Interviewer: The site on this HNH nuclease domain-containing protein mixes oily side chains with charged and polar ones. How does a binder cover the first kind without stranding the others away from water?

The target sequence is: MDAALTRLVWQRAKGCCEYCQTPQAADEIAFQIDHVMARKHGGPTTVDNLCLSCFHCNSSKGSDIATLAPRTRRLVPLFNPRRQEWPRHFRWEGAYQVGRTQIGDATIVLLKINDPFRVDLRETLIEEGVFPPV

The starting minibinder, of 65 residues, is: ERNMNYEQLVREIRANAEGYDPGLLEYLLKVAEGMPPRKRNRFLYFVLDLVKDHKAKGEAAEAAQ

Computed backbone of the complex, before any changes:
Amino acid sequence: MDAALTRLVWQRAKGCCEYCQTPQAADEIAFQIDHVMARKHGGPTTVDNLCLSCFHCNSSKGSDIATLAPRTRRLVPLFNPRRQEWPRHFRWEGAYQVGRTQIGDATIVLLKINDPFRVDLRETLIEEGVFPPV
Amino acid sequence: ERNMNYEQLVREIRANAEGYDPGLLEYLLKVAEGMPPRKRNRFLYFVLDLVKDHKAKGEAAEAAQ
Repeated sequence: MDAALTRLVWQRAKGCCEYCQTPQAADEIAFQIDHVMARKHGGPTTVDNLCLSCFHCNSSKGSDIATLAPRTRRLVPLFNPRRQEWPRHFRWEGAYQVGRTQIGDATIVLLKINDPFRVDLRETLIEEGVFPPV
Repeated sequence: ERNMNYEQLVREIRANAEGYDPGLLEYLLKVAEGMPPRKRNRFLYFVLDLVKDHKAKGEAAEAAQ
């Protein structure tokens, strides 16, 4: 992947994970440029299919593009940062990411966004006055 | 239940990491070594869940054939 595409993805995300909004500066593990639709499912390496993700979201997502919604058990797509608006599907309640939709709820569960380690990290960032972004 | 100390956590992670990328695993364990003890243990519990989920997906795929 060329340097211009890499720079665009990082700049577009403002150095934050596009699923959980954690800034790269707050994480000891380097963020990755991830395919929204995995290559094994035919996902292209293009600006419309790339996102910045933290290790925790990336590793938990793997190649999944859909999962079961927690309450309804219906198969729903995961949040897609290239086609969907983050605030439509999520909000912050303190250090907890909370879903507004079935897609949001299912994404939080699959990506383990509210794992105790990640909540503790965000609590620290809130106390420092640097989270949530914007 | 989340009572394991650091050494027990590392052993449990390794016991469940069959089929997990060994280079990535060693990198994650090395990153954990640099953390303060409370943060380290919470991070290692996340890693444990990650390797267990990977193991469970592999077992489910095998059973479905």

Designer: All structures and binding outcomes here are computed predictions, not measurements. Each mutant carries changes to the binder and is compared with the parent sequence, the best design so far.

Interviewer: Take M35Y in a loop and F46W in helix 3. Is that a stronger binder?

Designer: The starting design has no reliable placement on the target, so its contacts are unknown. The mutant is predicted to be weaker, and it has no reliable placement either.

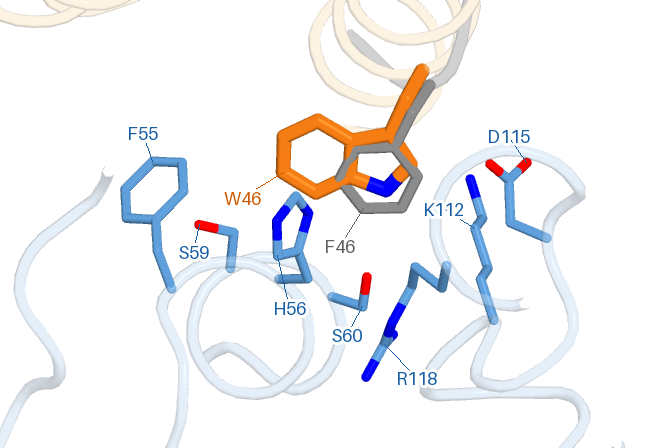
F46W near target F55 and H56, with the old side chain gray, the new one orange and target residues blue. Each close-up shows one of several predicted models, with close polar atoms joined by dashes; the description keeps to bonds found in a majority of the models.

Interviewer: If helix 2 acquires Y27V, trading a ring for a small branched side chain, which way does binding move?

Designer: Downward, in the prediction. Neither version docks convincingly, so contacts cannot explain it.

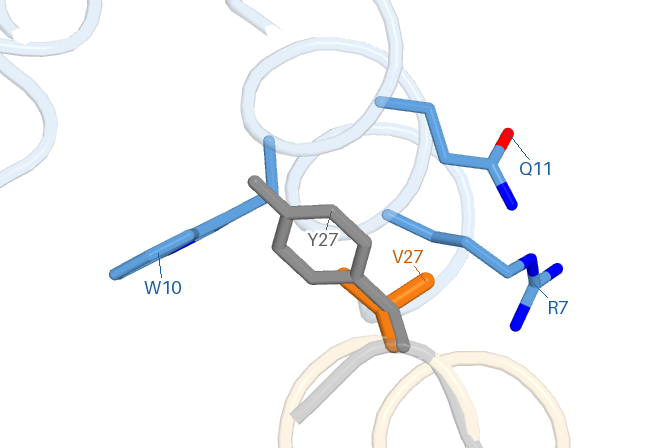
Y27V near target R7, W10 and Q11, with the old binder overlaid on the new pose.

Interviewer: Does binding get better or worse with F46W and H54R, both in helix 3?

Designer: Worse, as modelled. With a larger ring and an added positive charge, the placement stays uncertain.

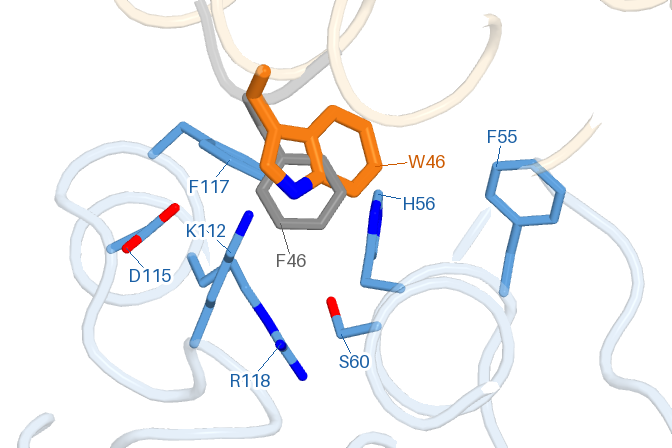
F46W near target F55, H56 and F117.

Interviewer: How would you label F46W alone: better, worse or a tie?

Designer: Worse, by prediction. Tryptophan by itself does not settle this sequence onto the target.

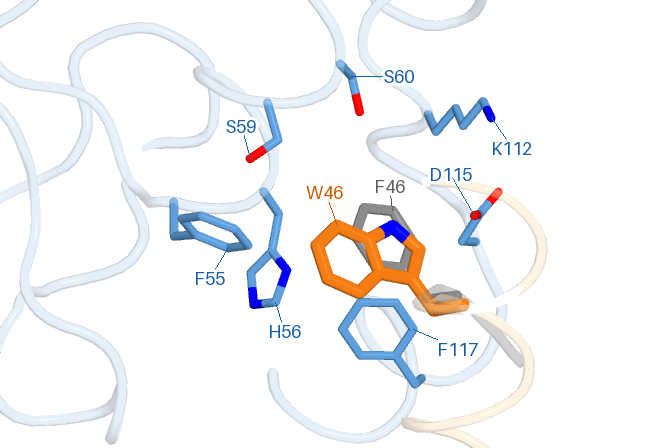
F46W near target H56, S59 and D115.

Interviewer: How do Y27E in helix 2 and F43Y in helix 3 look?

Designer: Poor; computed binding deteriorates. Both add polarity, but there is no trustworthy complex to interpret.

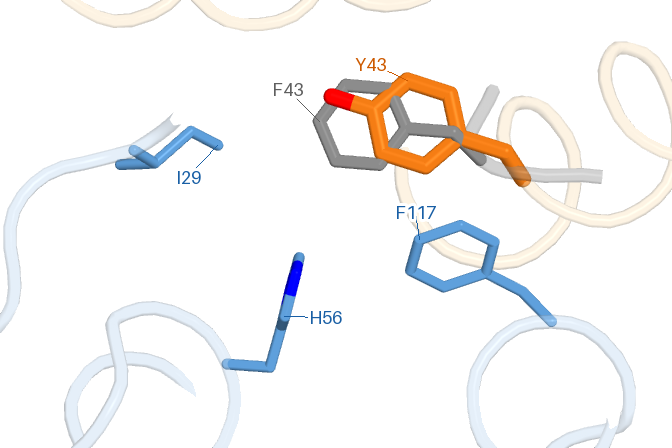
F43Y near target I29, H56 and F117.

Interviewer: Your verdict on F46Y with D49E, about a helical turn apart?

Designer: Predicted to be detrimental. These conservative changes leave the binding mode unresolved.

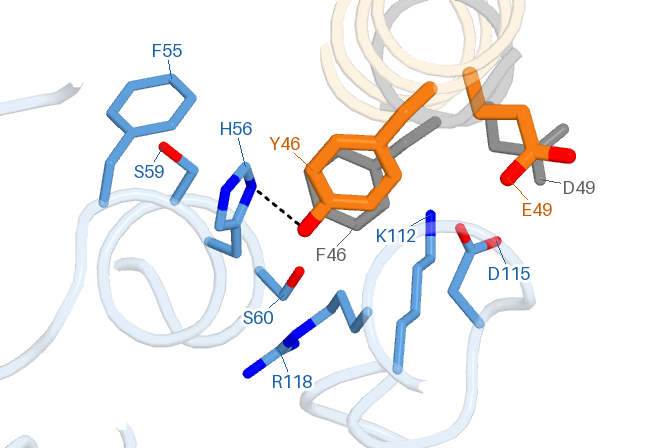
F46Y and D49E near target H56, K112 and D115.

Interviewer: R42E reverses a charge in helix 3, and D49Q removes another. Is that mutant stronger?

Designer: No, it is expected to be weaker, again without a clear pose. The starting design remains the parent sequence.

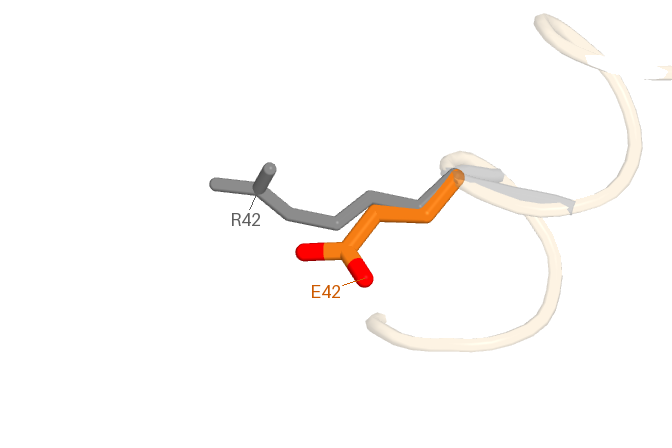
R42E, with the old binder overlaid on the new pose and no target residue near enough to draw.

Interviewer: Suppose that arginine becomes leucine, R42L. Where does binding go?

Designer: Sharply upward, in the prediction, and the binder now docks with confidence. L42 rests against target F117 and D120. Leucine probably suits the phenylalanine ring because it can be buried without the cost of stripping water from a charge. R42L is carried forward.

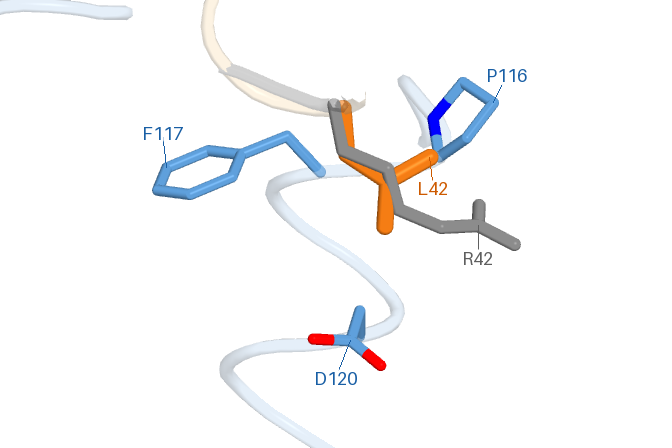
R42L near target P116, F117 and D120.

Interviewer: Is binding better or worse with K30S and L42H?

Designer: K30, in helix 2, has no lasting target contact, while L42 meets target F117 and D120. Predicted binding is far worse, and the pose becomes uncertain again. Losing leucine is the likelier cause, though K30S is not tested separately.

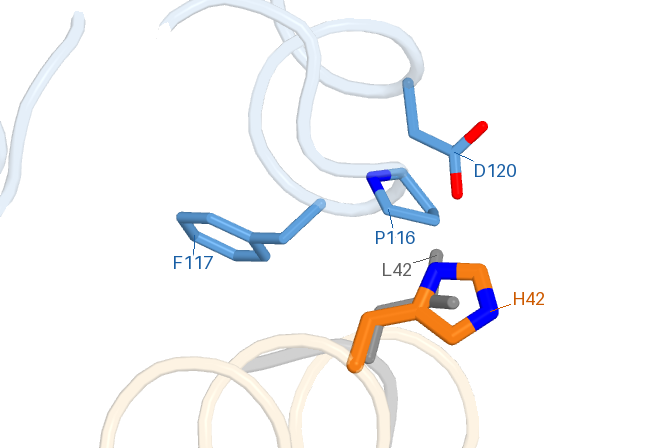
L42H near target P116, F117 and D120.

Interviewer: Better, worse or a tie for L24Q with Y27M, in helix 2?

Designer: L24 lies against target F55, and Y27 against target I29. The prediction is a tie. Glutamine and methionine keep those respective partners, which suggests some tolerance here. The parent sequence stays as it is.

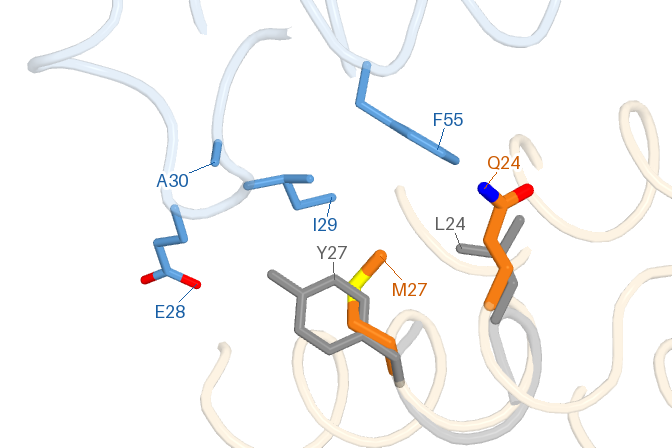
L24Q and Y27M near target I29 and F55.

Interviewer: How does L42K with F46Y look?

Designer: L42 covers target F117 and D120, and F46 touches target H56, K112 and D115. It looks very poor: modelled binding falls steeply, and the docking is no longer dependable. Lysine might seem a partner for target D120, yet arginine, glutamate, histidine and lysine at binder position 42 all accompany uncertain poses. That suggests a need for a nonpolar residue, although F46Y may contribute.

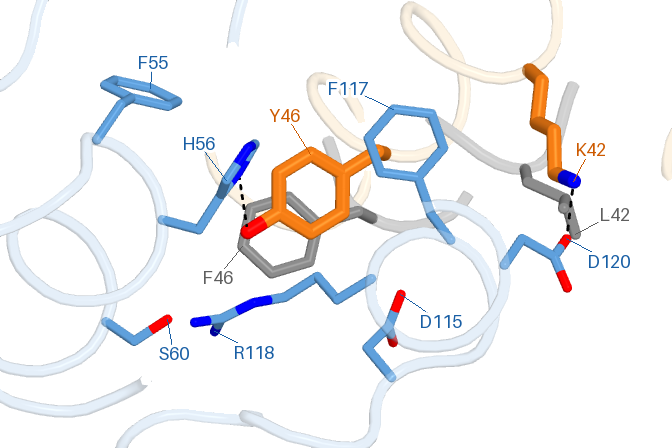
L42K and F46Y near target H56, F117 and D120.

Interviewer: The verdict on M35Y in the loop with K39R in helix 3?

Designer: M35 leans on target F117, which K39 only grazes. The pair is predicted to be beneficial. Y35 contacts target E28 as well as F117. R39 lies against target F117, forms a salt bridge with D120 and hydrogen-bonds to T124. Arginine's broad, charged tip plausibly bridges partners that lysine misses, but either change could supply the gain. Both are kept.

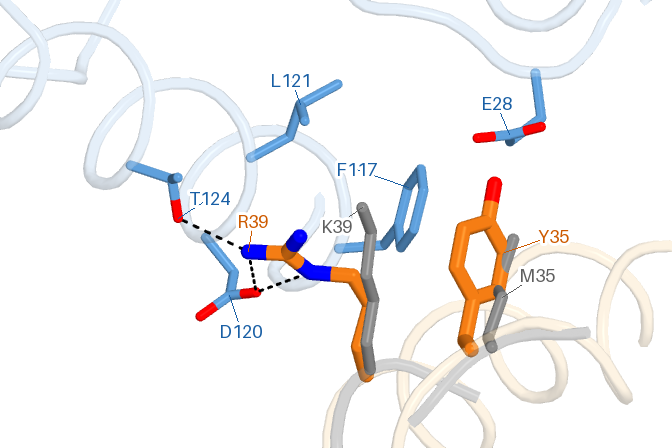
M35Y and K39R near target E28, F117, D120 and T124.

Interviewer: Does G19Y with F46W make a stronger binder than this parent sequence?

Designer: G19, in a loop, makes no consistent target contact, and F46 meets target H56, K112 and D115. Yes, the mutant is computed to be stronger, and both changes are kept. W46 spreads across target F55, H56, S59 and D115, while binder L50 loses contact with target F55. Y19 finds no steady partner on the target, so tryptophan seems the likelier contributor, though an indirect effect of Y19 is possible. F46W is unfavorable in the starting design, so its larger ring may help only once the binder is anchored.

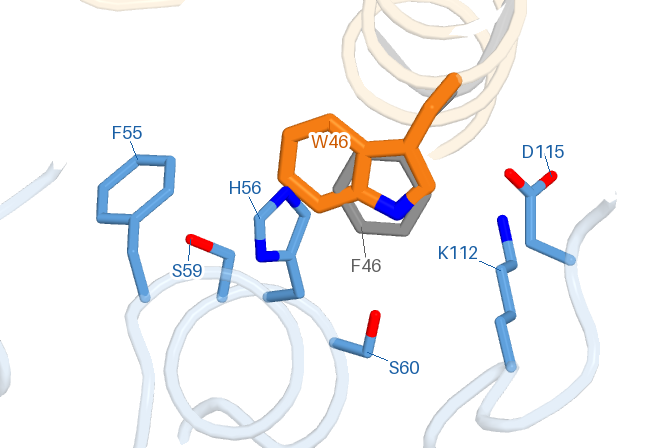
F46W near target F55, H56, S59 and D115.

Interviewer: If helix 3 takes F43Y and W46Y, which way does binding move?

Designer: F43 touches target I29 and F117, and W46 spans target F55, H56, S59 and D115. Predicted binding moves far downward. Y43 retains only target F117. Y46 hydrogen-bonds to target H56 and touches K112, D115 and F117, but gives up F55 and S59. Binder L50 picks up target F55 and K112. The new contacts apparently cannot repay the lost packing.

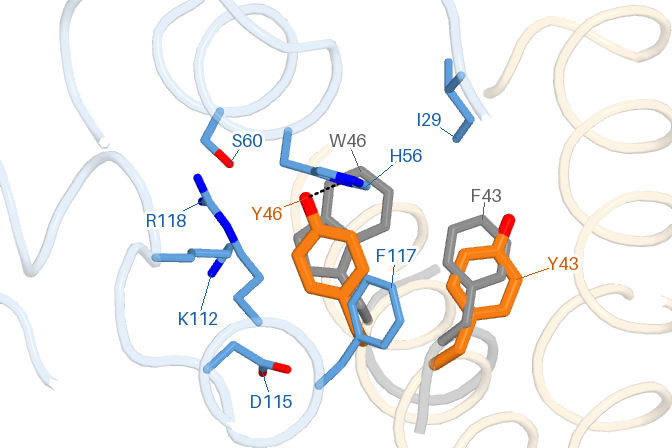
F43Y and W46Y near target I29, H56 and F117.

Interviewer: Does binding get better or worse with the reversions Y35M and W46F?

Designer: Y35 contacts target E28 and F117, and W46 covers the patch around target H56. Much worse, as modelled. M35 loses target E28, and F46 trades target F55 and S59 for K112, although binder L50 regains target F55. The broader reach of the two large rings probably matters, but their shares cannot be separated.

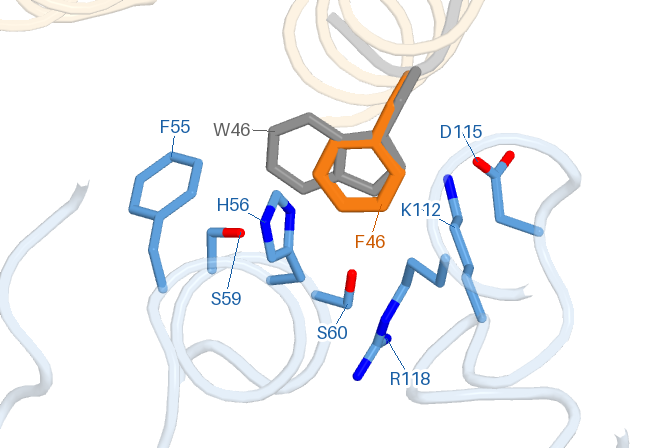
W46F near target F55, H56, S59 and K112.

Interviewer: Which label fits R39K with W46F: better, worse or a tie?

Designer: In the parent sequence, R39 engages target F117, D120, L121 and T124, and W46 covers the same patch as before. The predicted label is worse. K39 keeps only target F117, and F46 again misses target F55 and S59. Binder L50 regains target F55, and binder K57 forms a salt bridge with target D64, seemingly too little compensation.

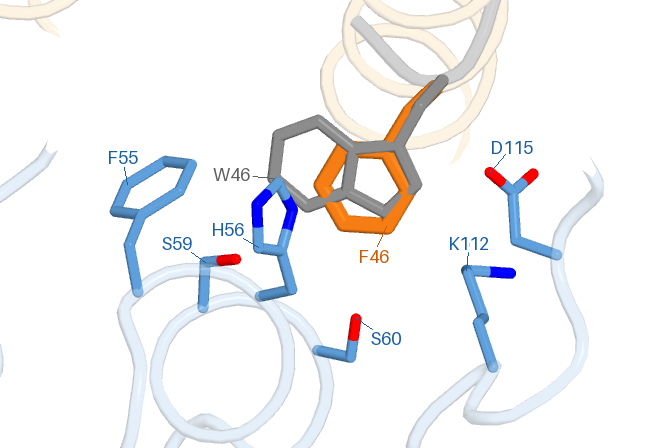
W46F near target F55, H56 and D115.

Interviewer: How does Y35W with R39K look?

Designer: Y35 sits against target E28 and F117, while R39 touches target F117 and L121 and bonds with D120 and T124. Poor; expected binding declines. W35 keeps both partners and adds a hydrogen bond to target E28, but K39 retains only target F117. Binder Y27 also loses target I29, and binder L42 loses target P116. Both mutants carrying R39K fall behind, which points to the arginine without isolating it.

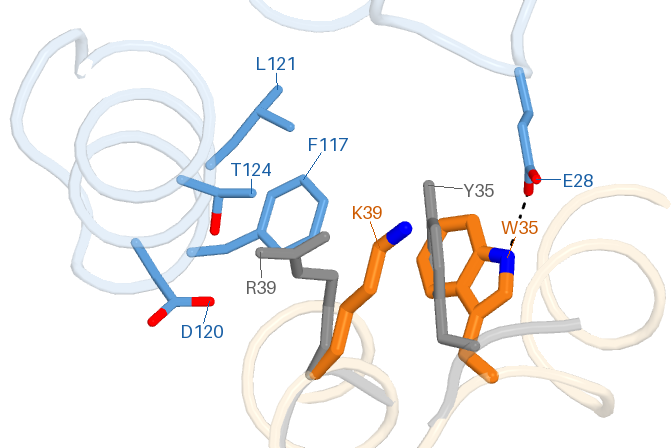
Y35W and R39K near target E28, F117, D120 and T124.

Interviewer: Which design comes out best overall?

Designer: The one carrying G19Y, M35Y, K39R, R42L and F46W. It is predicted to bind far better than the start, with a confidently modelled interface.

Its sequence is: ERNMNYEQLVREIRANAEYYDPGLLEYLLKVAEGYPPRRRNLFLYWVLDLVKDHKAKGEAAEAAQ

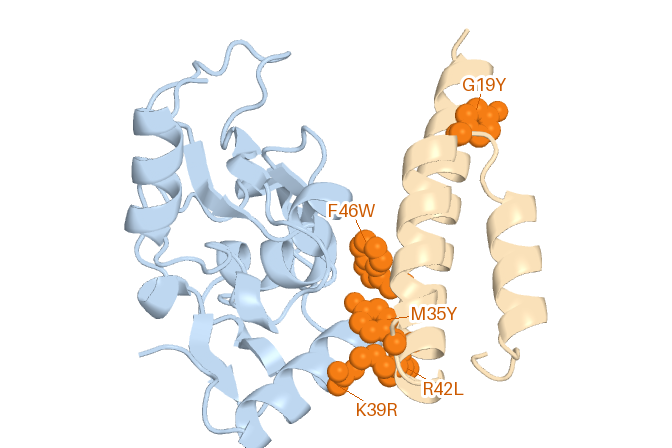
The final complex, with the target pale blue, the binder pale orange and the changed side chains as orange spheres.

Interviewer: What does this target want from a binder?

Designer: The predictions favor a helix 3 that surrounds target F117. Leucine at binder position 42 has the clearest support, as the only gain traced to a single change. Beside it, they favor phenylalanine at 43, tyrosine at loop position 35, and arginine at 39 to reach target D120 and T124. With those present, tryptophan at 46 appears to suit the patch around target F55 and H56. Binder helix 2 adds packing against target I29 and F55, with some latitude at positions 24 and 27. Binder R2, R38 and D53 form salt bridges with target D115, D120 and K112, respectively.

The predictions disfavor charged or polar residues at binder position 42. On the weaker evidence of paired changes, they also disfavor lysine at 39, tyrosine at 43 and, once the binder is anchored, a smaller ring at 46.